Side-chain preferences of an antibody Fv modelled against a bacterial deaminase domain protein

A protein surface that mixes acidic and basic side chains with a few exposed hydrophobic ones poses an awkward chemical problem. A binder must replace the water stripped from each charged group with a suitable partner, while also covering the nonpolar patches between them. The site examined here, spread over loops, strands and helices of a bacterial CMP/dCMP-type deaminase domain-containing protein, was of this kind. The effect of each substitution was inferred from predicted structures, so structures and outcomes alike were computed, not measured.

Target sequence: MEQKLFQAAKVFMESRYPTGWGGVAALATESGKILISVAPETGNDALSLCMEVGACLEAHKINEKITHSLCICRESEHSNILILTPCGICQERLSYWGGDVLVAVSTAENKLLFKPLRELMPYHWSIVNGVQL

Starting antibody Fv: VH: DVQLQESGPSLVKPSQTLSLTCSVTGDPDKVHRLSWIRKFPGNRLEYMGYVLSEEYNIYNPSLKSRISITRDTSKNQYYLDLNSVTTEDTATYYCANTAGTYWGQGTLVTVSA VL: DIVLTQSPATLSVTPGNSVSLSCRASQSIRGFLHWYQQKSHESPRLLIKYATTRLSGIPSRFRGRGRGTRFRLSINSVETEDFGMYFCQQSFSSSYTFGGGTKLEIK

Co-folded model of the target and the binder:
């Protein structure tokens, strides 16, 4: 799944953003569906949404559990594809599906590496209610 | 489409290791989180554990000291090892995906002297 | 572990009548509850995923409801092929668990 998810995101990014900056999120569900989303470039940063939001909402609409999340970007068609750790807001959104969601993380080597979400949030606030991620 | 098939011995002696294989045919991405479930006499189901990824497995805490789930992606096979079995481990063993949409036929394993 | 308590343990019904099976969780599991049917000598069959979503090929007489700690499976106008065991299963925690089952039998 991990390599398939990366290829799906890459193919869509190359098609949707053939030149210039591109950024894509690709999420997998437990049934094996791949959900791809992008975020609009807004002139008002208070209205900005993470690339993952569209796919998160789609997963909930179709009532399926997210199992994987991957974000990629590139500066241009001539640049390397970078893997982006989800931001703190997107980590919290993904936690709806639990700490077993595998998220692609940034590494110094820019390698395809997935970690359980709970490892990114080892002190998640839910523990005060007896719920470990 | 996807098919799952359990294979292994039908009889295991106490204190030995129970070892089962789940063979997957068809699209492996539809079974990316493979699980093992067993049904005891008396119709009780127990989720034994599942593969989260190549590096991570989730095990039932009651089995954590005795269970191992591994895989060979080149053969499209998953393996269950349950160490130090007793007669209480007599059950029908199933492999399935965690979504629950694909199940093997199940294999009865009897633990008896 | 999250304990799922199914009731009743056995439910006797005449074909054509409707029934409702209960599953109660020891803590909130939101909507991460699934319903399985298992007939004698068969593998479990997933009927309803995520409390309410019926799988393709499952008859519309099966309906799932609930969220949080209380869930129900309804079978409207029970047919003879519906007799067997019914299990709920949660996928909210990483340690998945099944309920103890409800046996649906002919009255």
């Amino acid at each position: 799944m991990e390599q398939k998810l990366f290829q799906a995101a890459k193919v869509f990014m190359e098609s949707r953003y053939p030149t210039g900056w591109g950024g894509v999120a690709a999420l997998a569900t437990e049934s094996g569906k791949i959900l791809i989303s992008v975020a609009p470039e807004t002139g008002n940063d208070a209205l900005s949404l993470c690339m993952e939001v569209g796919a998160c909402l789609e997963a909930h609409k179709i009532n399926e559990k997210i199992t994987h999340s991957l974000c990629i970007c590139r500066e241009s068609e001539h640049s390397n594809i970078l893997i982006l750790t989800p931001c703190g807001i997107c980590q919290e959104r993904l936690s709806y599906w639990g700490g077993d969601v595998l998220v692609a993380v940034s590494t110094a080597e820019n390698k395809l590496l997935f970690k359980p979400l709970r490892e990114l949030m080892p002190y998640h606030w839910s523990i005060v209610n007896g719920v470990q991620l | 489409d996807v098919q799952l098939q359990e294979s292994g011995p039908s009889l295991v002696k106490p204190s030995q290791t129970l070892s089962l294989t789940c063979s997957v045919t068809g699209d492996p991405d539809k079974v990316h989180r493979l699980s093992w479930i067993r049904k005891f006499p008396g119709n009780r189901l127990e989720y034994m554990g599942y593969v989260l990824s190549e590096e991570y497995n989730i095990y039932n805490p009651s089995l954590k000291s005795r269970i191992s789930i591994t895989r060979d992606t080149s053969k499209n096979q998953y393996y269950l090892d349950l160490n130090s079995v007793t007669t209480e481990d007599t059950a029908t063993y199933y492999c399935a995906n965690t979504a629950g949409t694909y199940w093997g036929q199940g294999t009865l394993v009897t633990v008896s002297a | 572990d999250i304990v799922l308590t199914q009731s009743p343990a056995t439910l006797s019904v005449t074909p054509g009548n409707s029934v409702s099976l209960s599953c109660r969780a020891s803590q909130s599991i939101r909507g991460f509850l699934h319903w399985y049917q298992q007939k004698s000598h068969e593998s479990p069959r997933l009927l309803i995923k995520y409390a309410t979503t019926r799988l393709s090929g499952i008859p519309s007489r099966f309906r799932g409801r609930g969220r949080g700690t209380r869930f129900r499976l309804s079978i409207n106008s029970v047919e003879t092929e519906d007799f067997g065991m019914y299990f709920c299963q949660q996928s909210f925690s990483s340690s998945y668990t099944f309920g103890g089952g409800t046996k649906l039998e002919i009255k």

Residues were numbered sequentially along each chain, without an antibody numbering scheme. Each design was compared with the parent sequence, meaning the best found up to that point.

According to the structural model, heavy-chain Ser53Asp greatly decreased binding. This CDR-H2 serine had packed against target Leu102, and with aspartate the complex could not be placed reliably. A carboxylate is costly to bury against a leucine, and nearby target Glu2 may also have repelled it.

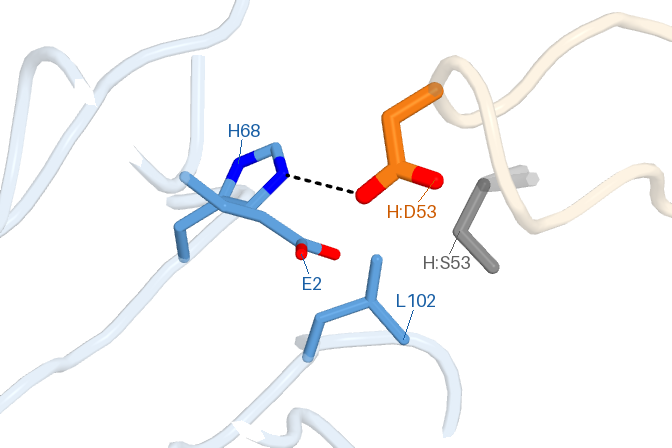
Heavy-chain Ser53Asp with target Glu2, His68 and Leu102, showing the old side chain in gray, the new one in orange and the target's residues in blue. The close-ups each come from a single predicted structure, whose polar contacts are dashed; the discussion ignores those that don't recur across predictions.

The verdict on light-chain Ser91Phe was much poorer predicted binding. The serine, in CDR-L3, had hydrogen-bonded through its backbone to target Lys65, whereas the variant gave no dependable binding arrangement. Phenylalanine retains the same backbone groups, so the likelier difficulty was a bulky, nonpolar ring crowding the charged end of the lysine.

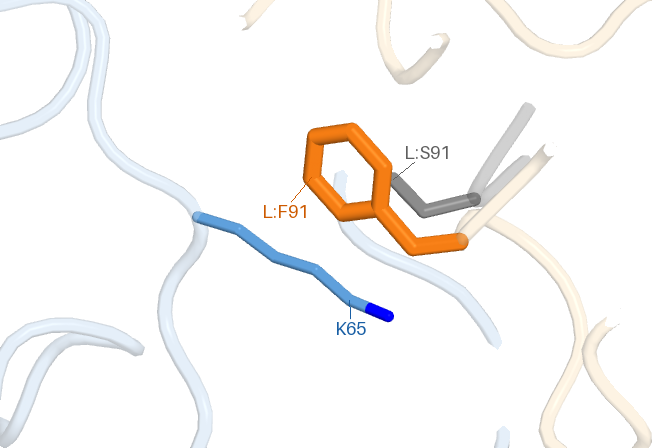
Light-chain Ser91Phe beside target Lys65.

If tested, light-chain Tyr50Trp would be expected to fall far behind the parent sequence. The CDR-L2 tyrosine had hydrogen-bonded to target Glu30, made a backbone hydrogen bond to target Asn63, and rested against target Asn63 and Lys65. With tryptophan the antibody's position became uncertain, perhaps because the wider indole did not fit a space suited to a single ring.

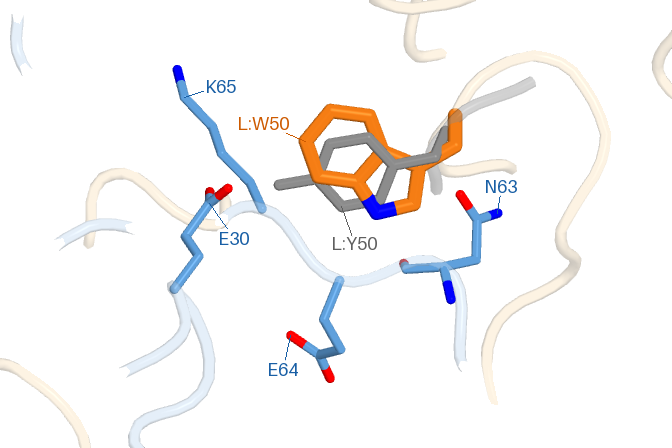
Light-chain Tyr50Trp with target Glu30, Asn63, Glu64 and Lys65.

The model indicated that heavy-chain Asp29Arg sharply weakened binding. The aspartate, in CDR-H1, had formed a salt bridge with target Lys4, and no credible complex emerged once it was replaced. Reversing the charge presumably turned an attraction into a repulsion.

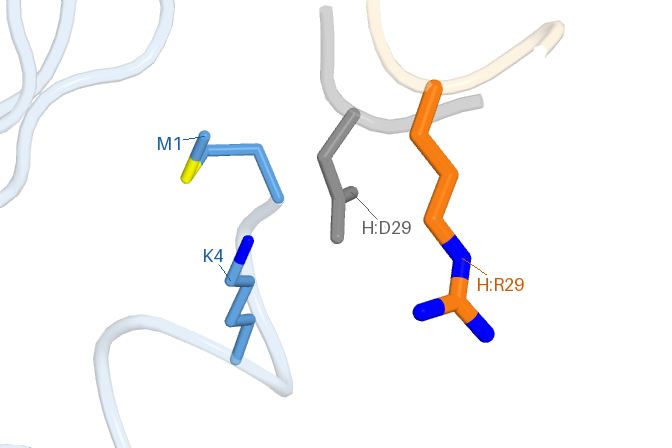
Heavy-chain Asp29Arg near target Met1 and Lys4.

For light-chain Phe32Tyr, the computed result was poorer binding. The CDR-L1 phenylalanine had lain against target Tyr96 and Trp97, while the tyrosine variant had no well-defined orientation on the target. The only chemical difference was a hydroxyl at the tip of the ring, which may have been buried without a hydrogen-bonding partner.

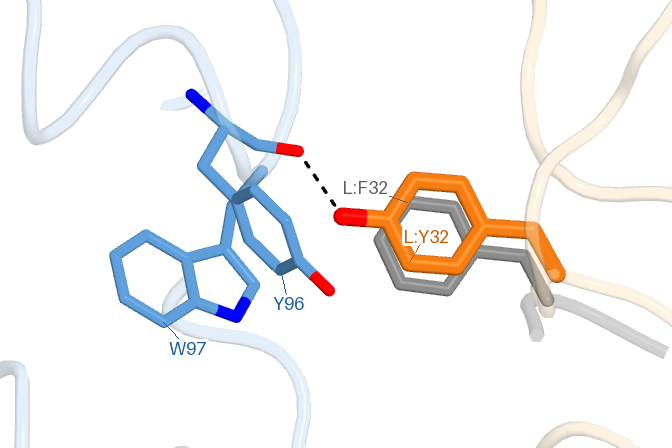
Light-chain Phe32Tyr against target Tyr96 and Trp97.

In a test, heavy-chain Leu52Val should trail the parent sequence by a wide margin, according to the prediction. This CDR-H2 leucine had packed against target Asp100 and Leu102, and the valine design could not be positioned with confidence. Valine is also hydrophobic but is shorter and branches closer to the backbone, which suggested that reach and shape mattered here.

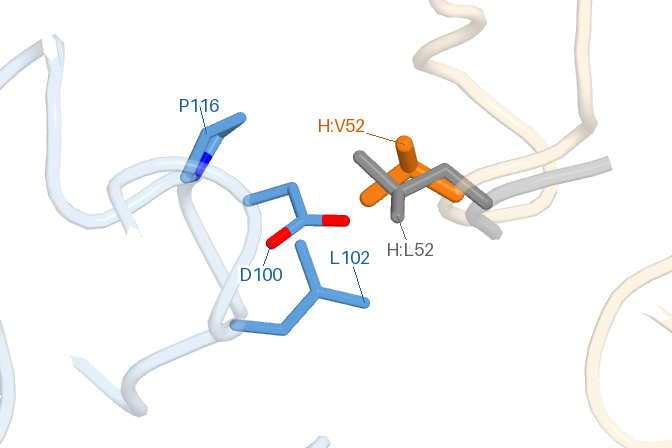
Heavy-chain Leu52Val with target Asp100, Leu102 and Pro116.

According to the model, light-chain Arg30Lys left binding essentially unaffected. The CDR-L1 arginine had both leaned on target Tyr96 and hydrogen-bonded to its backbone. Lysine kept the packing and lost the hydrogen bond, implying that a long, basic side chain lying against the tyrosine was sufficient. With no predicted gain, the arginine was retained.

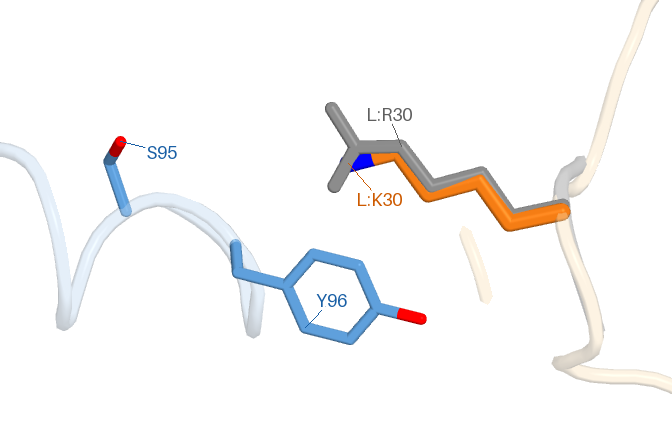
Light-chain Arg30Lys beside target Ser95 and Tyr96.

Taken together, heavy-chain His32Tyr and light-chain Phe92Met gave poorer predicted binding. The histidine, in CDR-H1, had packed against target Glu30, and the phenylalanine, in CDR-L3, had only grazed target Val131. The double variant yielded no trustworthy complex. Tyrosine may have been too long for the histidine's place, but neither substitution was examined alone, so the loss could not be assigned to either.

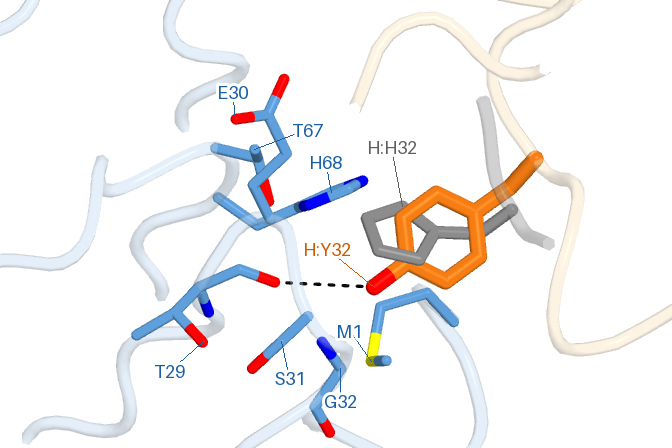
Heavy-chain His32Tyr with target Met1, Glu30, Thr67 and His68.

Were light-chain Ser94Lys tested, it would be expected to come out well below the parent sequence. The CDR-L3 serine had made only glancing contact with target Asp100 and Arg118, yet lysine left the binding mode unresolved. Although a lysine might have paired with the aspartate, its length and the neighbouring positive charge of the arginine plausibly counted for more. The parent sequence was therefore still the starting Fv.

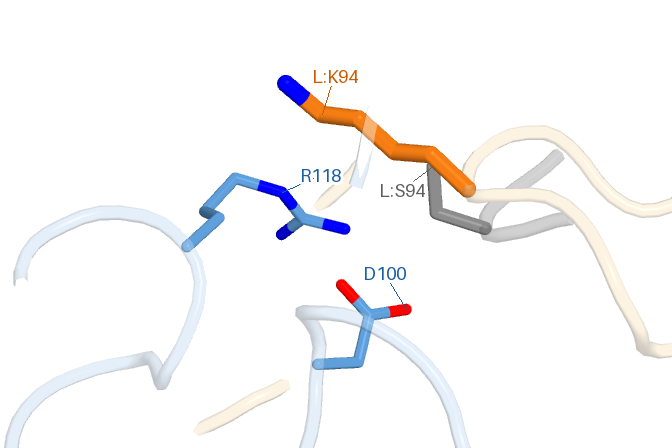
Light-chain Ser94Lys near target Asp100 and Arg118.

The structural model indicated that light-chain Ser91Asp increased binding. Aspartate preserved the serine's backbone hydrogen bond to target Lys65 and added a salt bridge to the same residue. It also brought a negative charge close to target Glu30, but light-chain Lys49 exchanged its salt bridge with target Glu64 for one with Glu30, which may have eased the repulsion. Set beside the phenylalanine result, this suggested that the position suited a compact side chain able to complement the lysine. The substitution was carried forward in a new parent sequence.

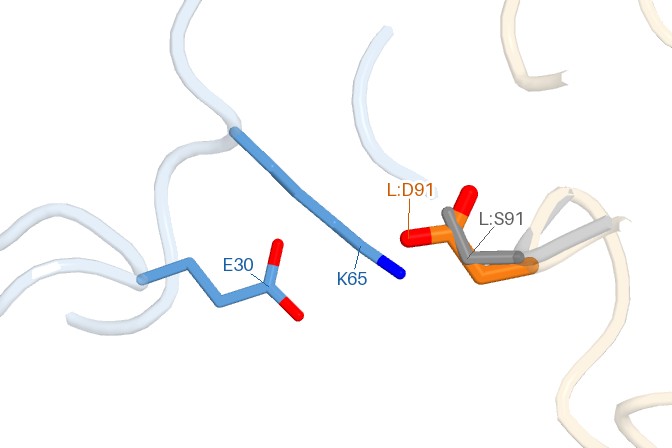
Light-chain Ser91Asp with target Glu30 and Lys65.

The outcome for light-chain Lys49Ile was weaker modelled binding. This framework lysine had supplied the newly formed salt bridge to target Glu30, whereas isoleucine merely brushed target Asn63. Removing the positive charge probably left the glutamate less well compensated next to light-chain Asp91. The lysine was kept.

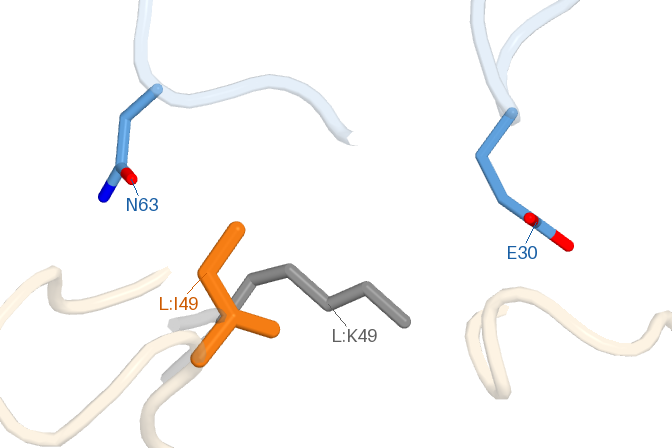
Light-chain Lys49Ile near target Glu30 and Asn63.

If put to the test, heavy-chain Leu52Arg would be predicted to rank far behind the parent sequence. The leucine's packing on target Asp100 and Leu102 gave way to a complex that could not be modelled reliably, even though arginine might in principle have paired with the aspartate. Since both a shorter hydrophobic residue and a longer charged one had fared badly, the position appeared to favor a nonpolar side chain of about leucine's size, and leucine stayed.

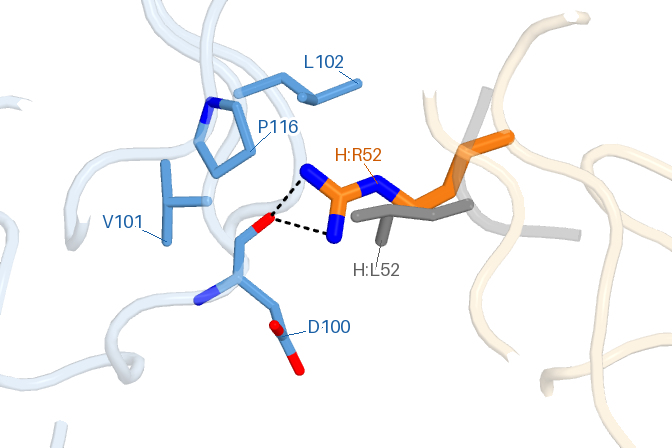
Heavy-chain Leu52Arg with target Asp100, Val101, Leu102 and Pro116.

According to the prediction, heavy-chain Asn57Ala strengthened binding. Neither the asparagine nor the alanine at this CDR-H2 position made persistent contact with the target, so direct contacts did not explain the result. Elsewhere, heavy-chain Asp29 gained packing on target Met1, heavy-chain His32 a hydrogen bond to target Thr67, and heavy-chain Ile58 packing on target Asp100, while heavy-chain Leu52 lost its contact with target Leu102. The smaller residue may have let the heavy-chain loops settle differently. It joined light-chain Ser91Asp in the parent sequence.

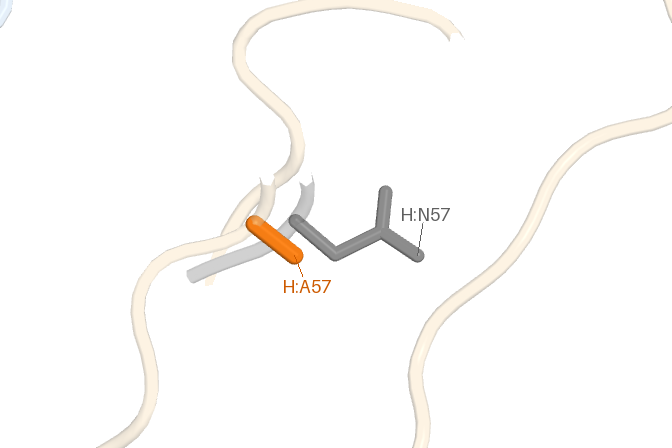
Heavy-chain Asn57Ala, with no target residue close enough to be drawn.

The net result of light-chain Phe32Trp and Tyr50Phe, introduced together, was improved predicted binding. In the parent sequence, light-chain Phe32 had by then packed only on target Tyr96, whereas tryptophan reached target Lys65, Tyr96 and Trp97. Light-chain Tyr50 had packed on target Asn63 and hydrogen-bonded to the backbone of target Lys65, and phenylalanine kept only the packing. The broader indole plausibly covered more of the aromatic patch without the hydroxyl that tyrosine had brought to that position, while a single ring still fitted at light-chain position 50. Neither substitution was isolated, so the gain belonged to the pair, and both were kept.

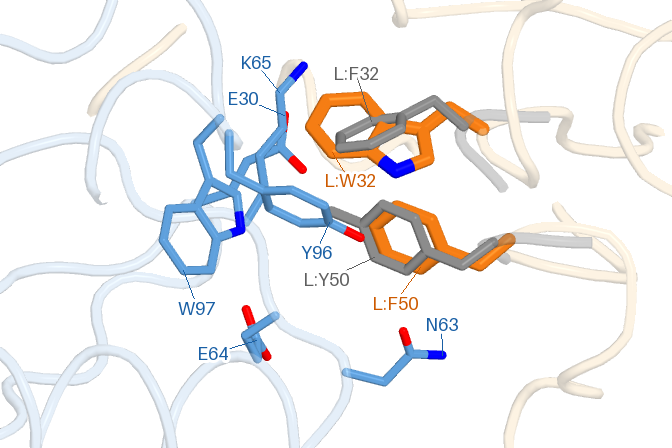
Light-chain Phe32Trp and Tyr50Phe with target Glu30, Asn63, Glu64, Lys65, Tyr96 and Trp97.

This design was the best overall. It combined heavy-chain Asn57Ala with light-chain Phe32Trp, Tyr50Phe and Ser91Asp, and was predicted to bind far better than the starting Fv, through a confidently modelled interface. In that complex, heavy-chain Leu52 again touched target Leu102, and light-chain Ser94 hydrogen-bonded to target Asp100 and Arg118.

Final antibody Fv: VH: DVQLQESGPSLVKPSQTLSLTCSVTGDPDKVHRLSWIRKFPGNRLEYMGYVLSEEYAIYNPSLKSRISITRDTSKNQYYLDLNSVTTEDTATYYCANTAGTYWGQGTLVTVSA VL: DIVLTQSPATLSVTPGNSVSLSCRASQSIRGWLHWYQQKSHESPRLLIKFATTRLSGIPSRFRGRGRGTRFRLSINSVETEDFGMYFCQQDFSSSYTFGGGTKLEIK

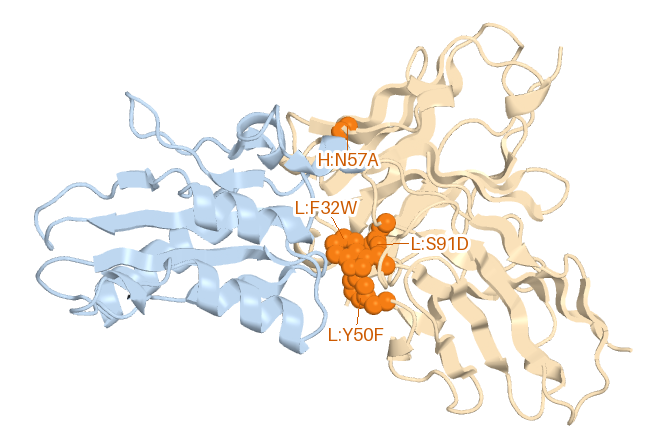
The whole final complex, with the target in pale blue, the binder in pale orange and the side chains that differ from the start as orange spheres.

Overall, the predictions favored charges matched to individual target residues: heavy-chain Asp29 opposite target Lys4, light-chain Asp91 opposite target Lys65, and light-chain Lys49 opposite target Glu30. They favored closely fitted hydrophobic groups between these, with leucine at heavy-chain position 52 and, as a pair, tryptophan at light-chain position 32 and phenylalanine at 50. Small, uncharged residues suited heavy-chain positions 53 and 57 and light-chain position 94, while either arginine or lysine served at light-chain position 30. Heavy-chain Arg33, Tyr50, Tyr56 and Thr98 and light-chain Thr53 and Tyr96 supplied further hydrogen bonds but were never varied. The predictions disfavored reversing or removing a paired charge, placing a new charge against target Leu102 or a lysine near target Arg118, shortening heavy-chain Leu52, adding a hydroxyl to light-chain Phe32, and introducing larger rings at light-chain positions 50 and 91.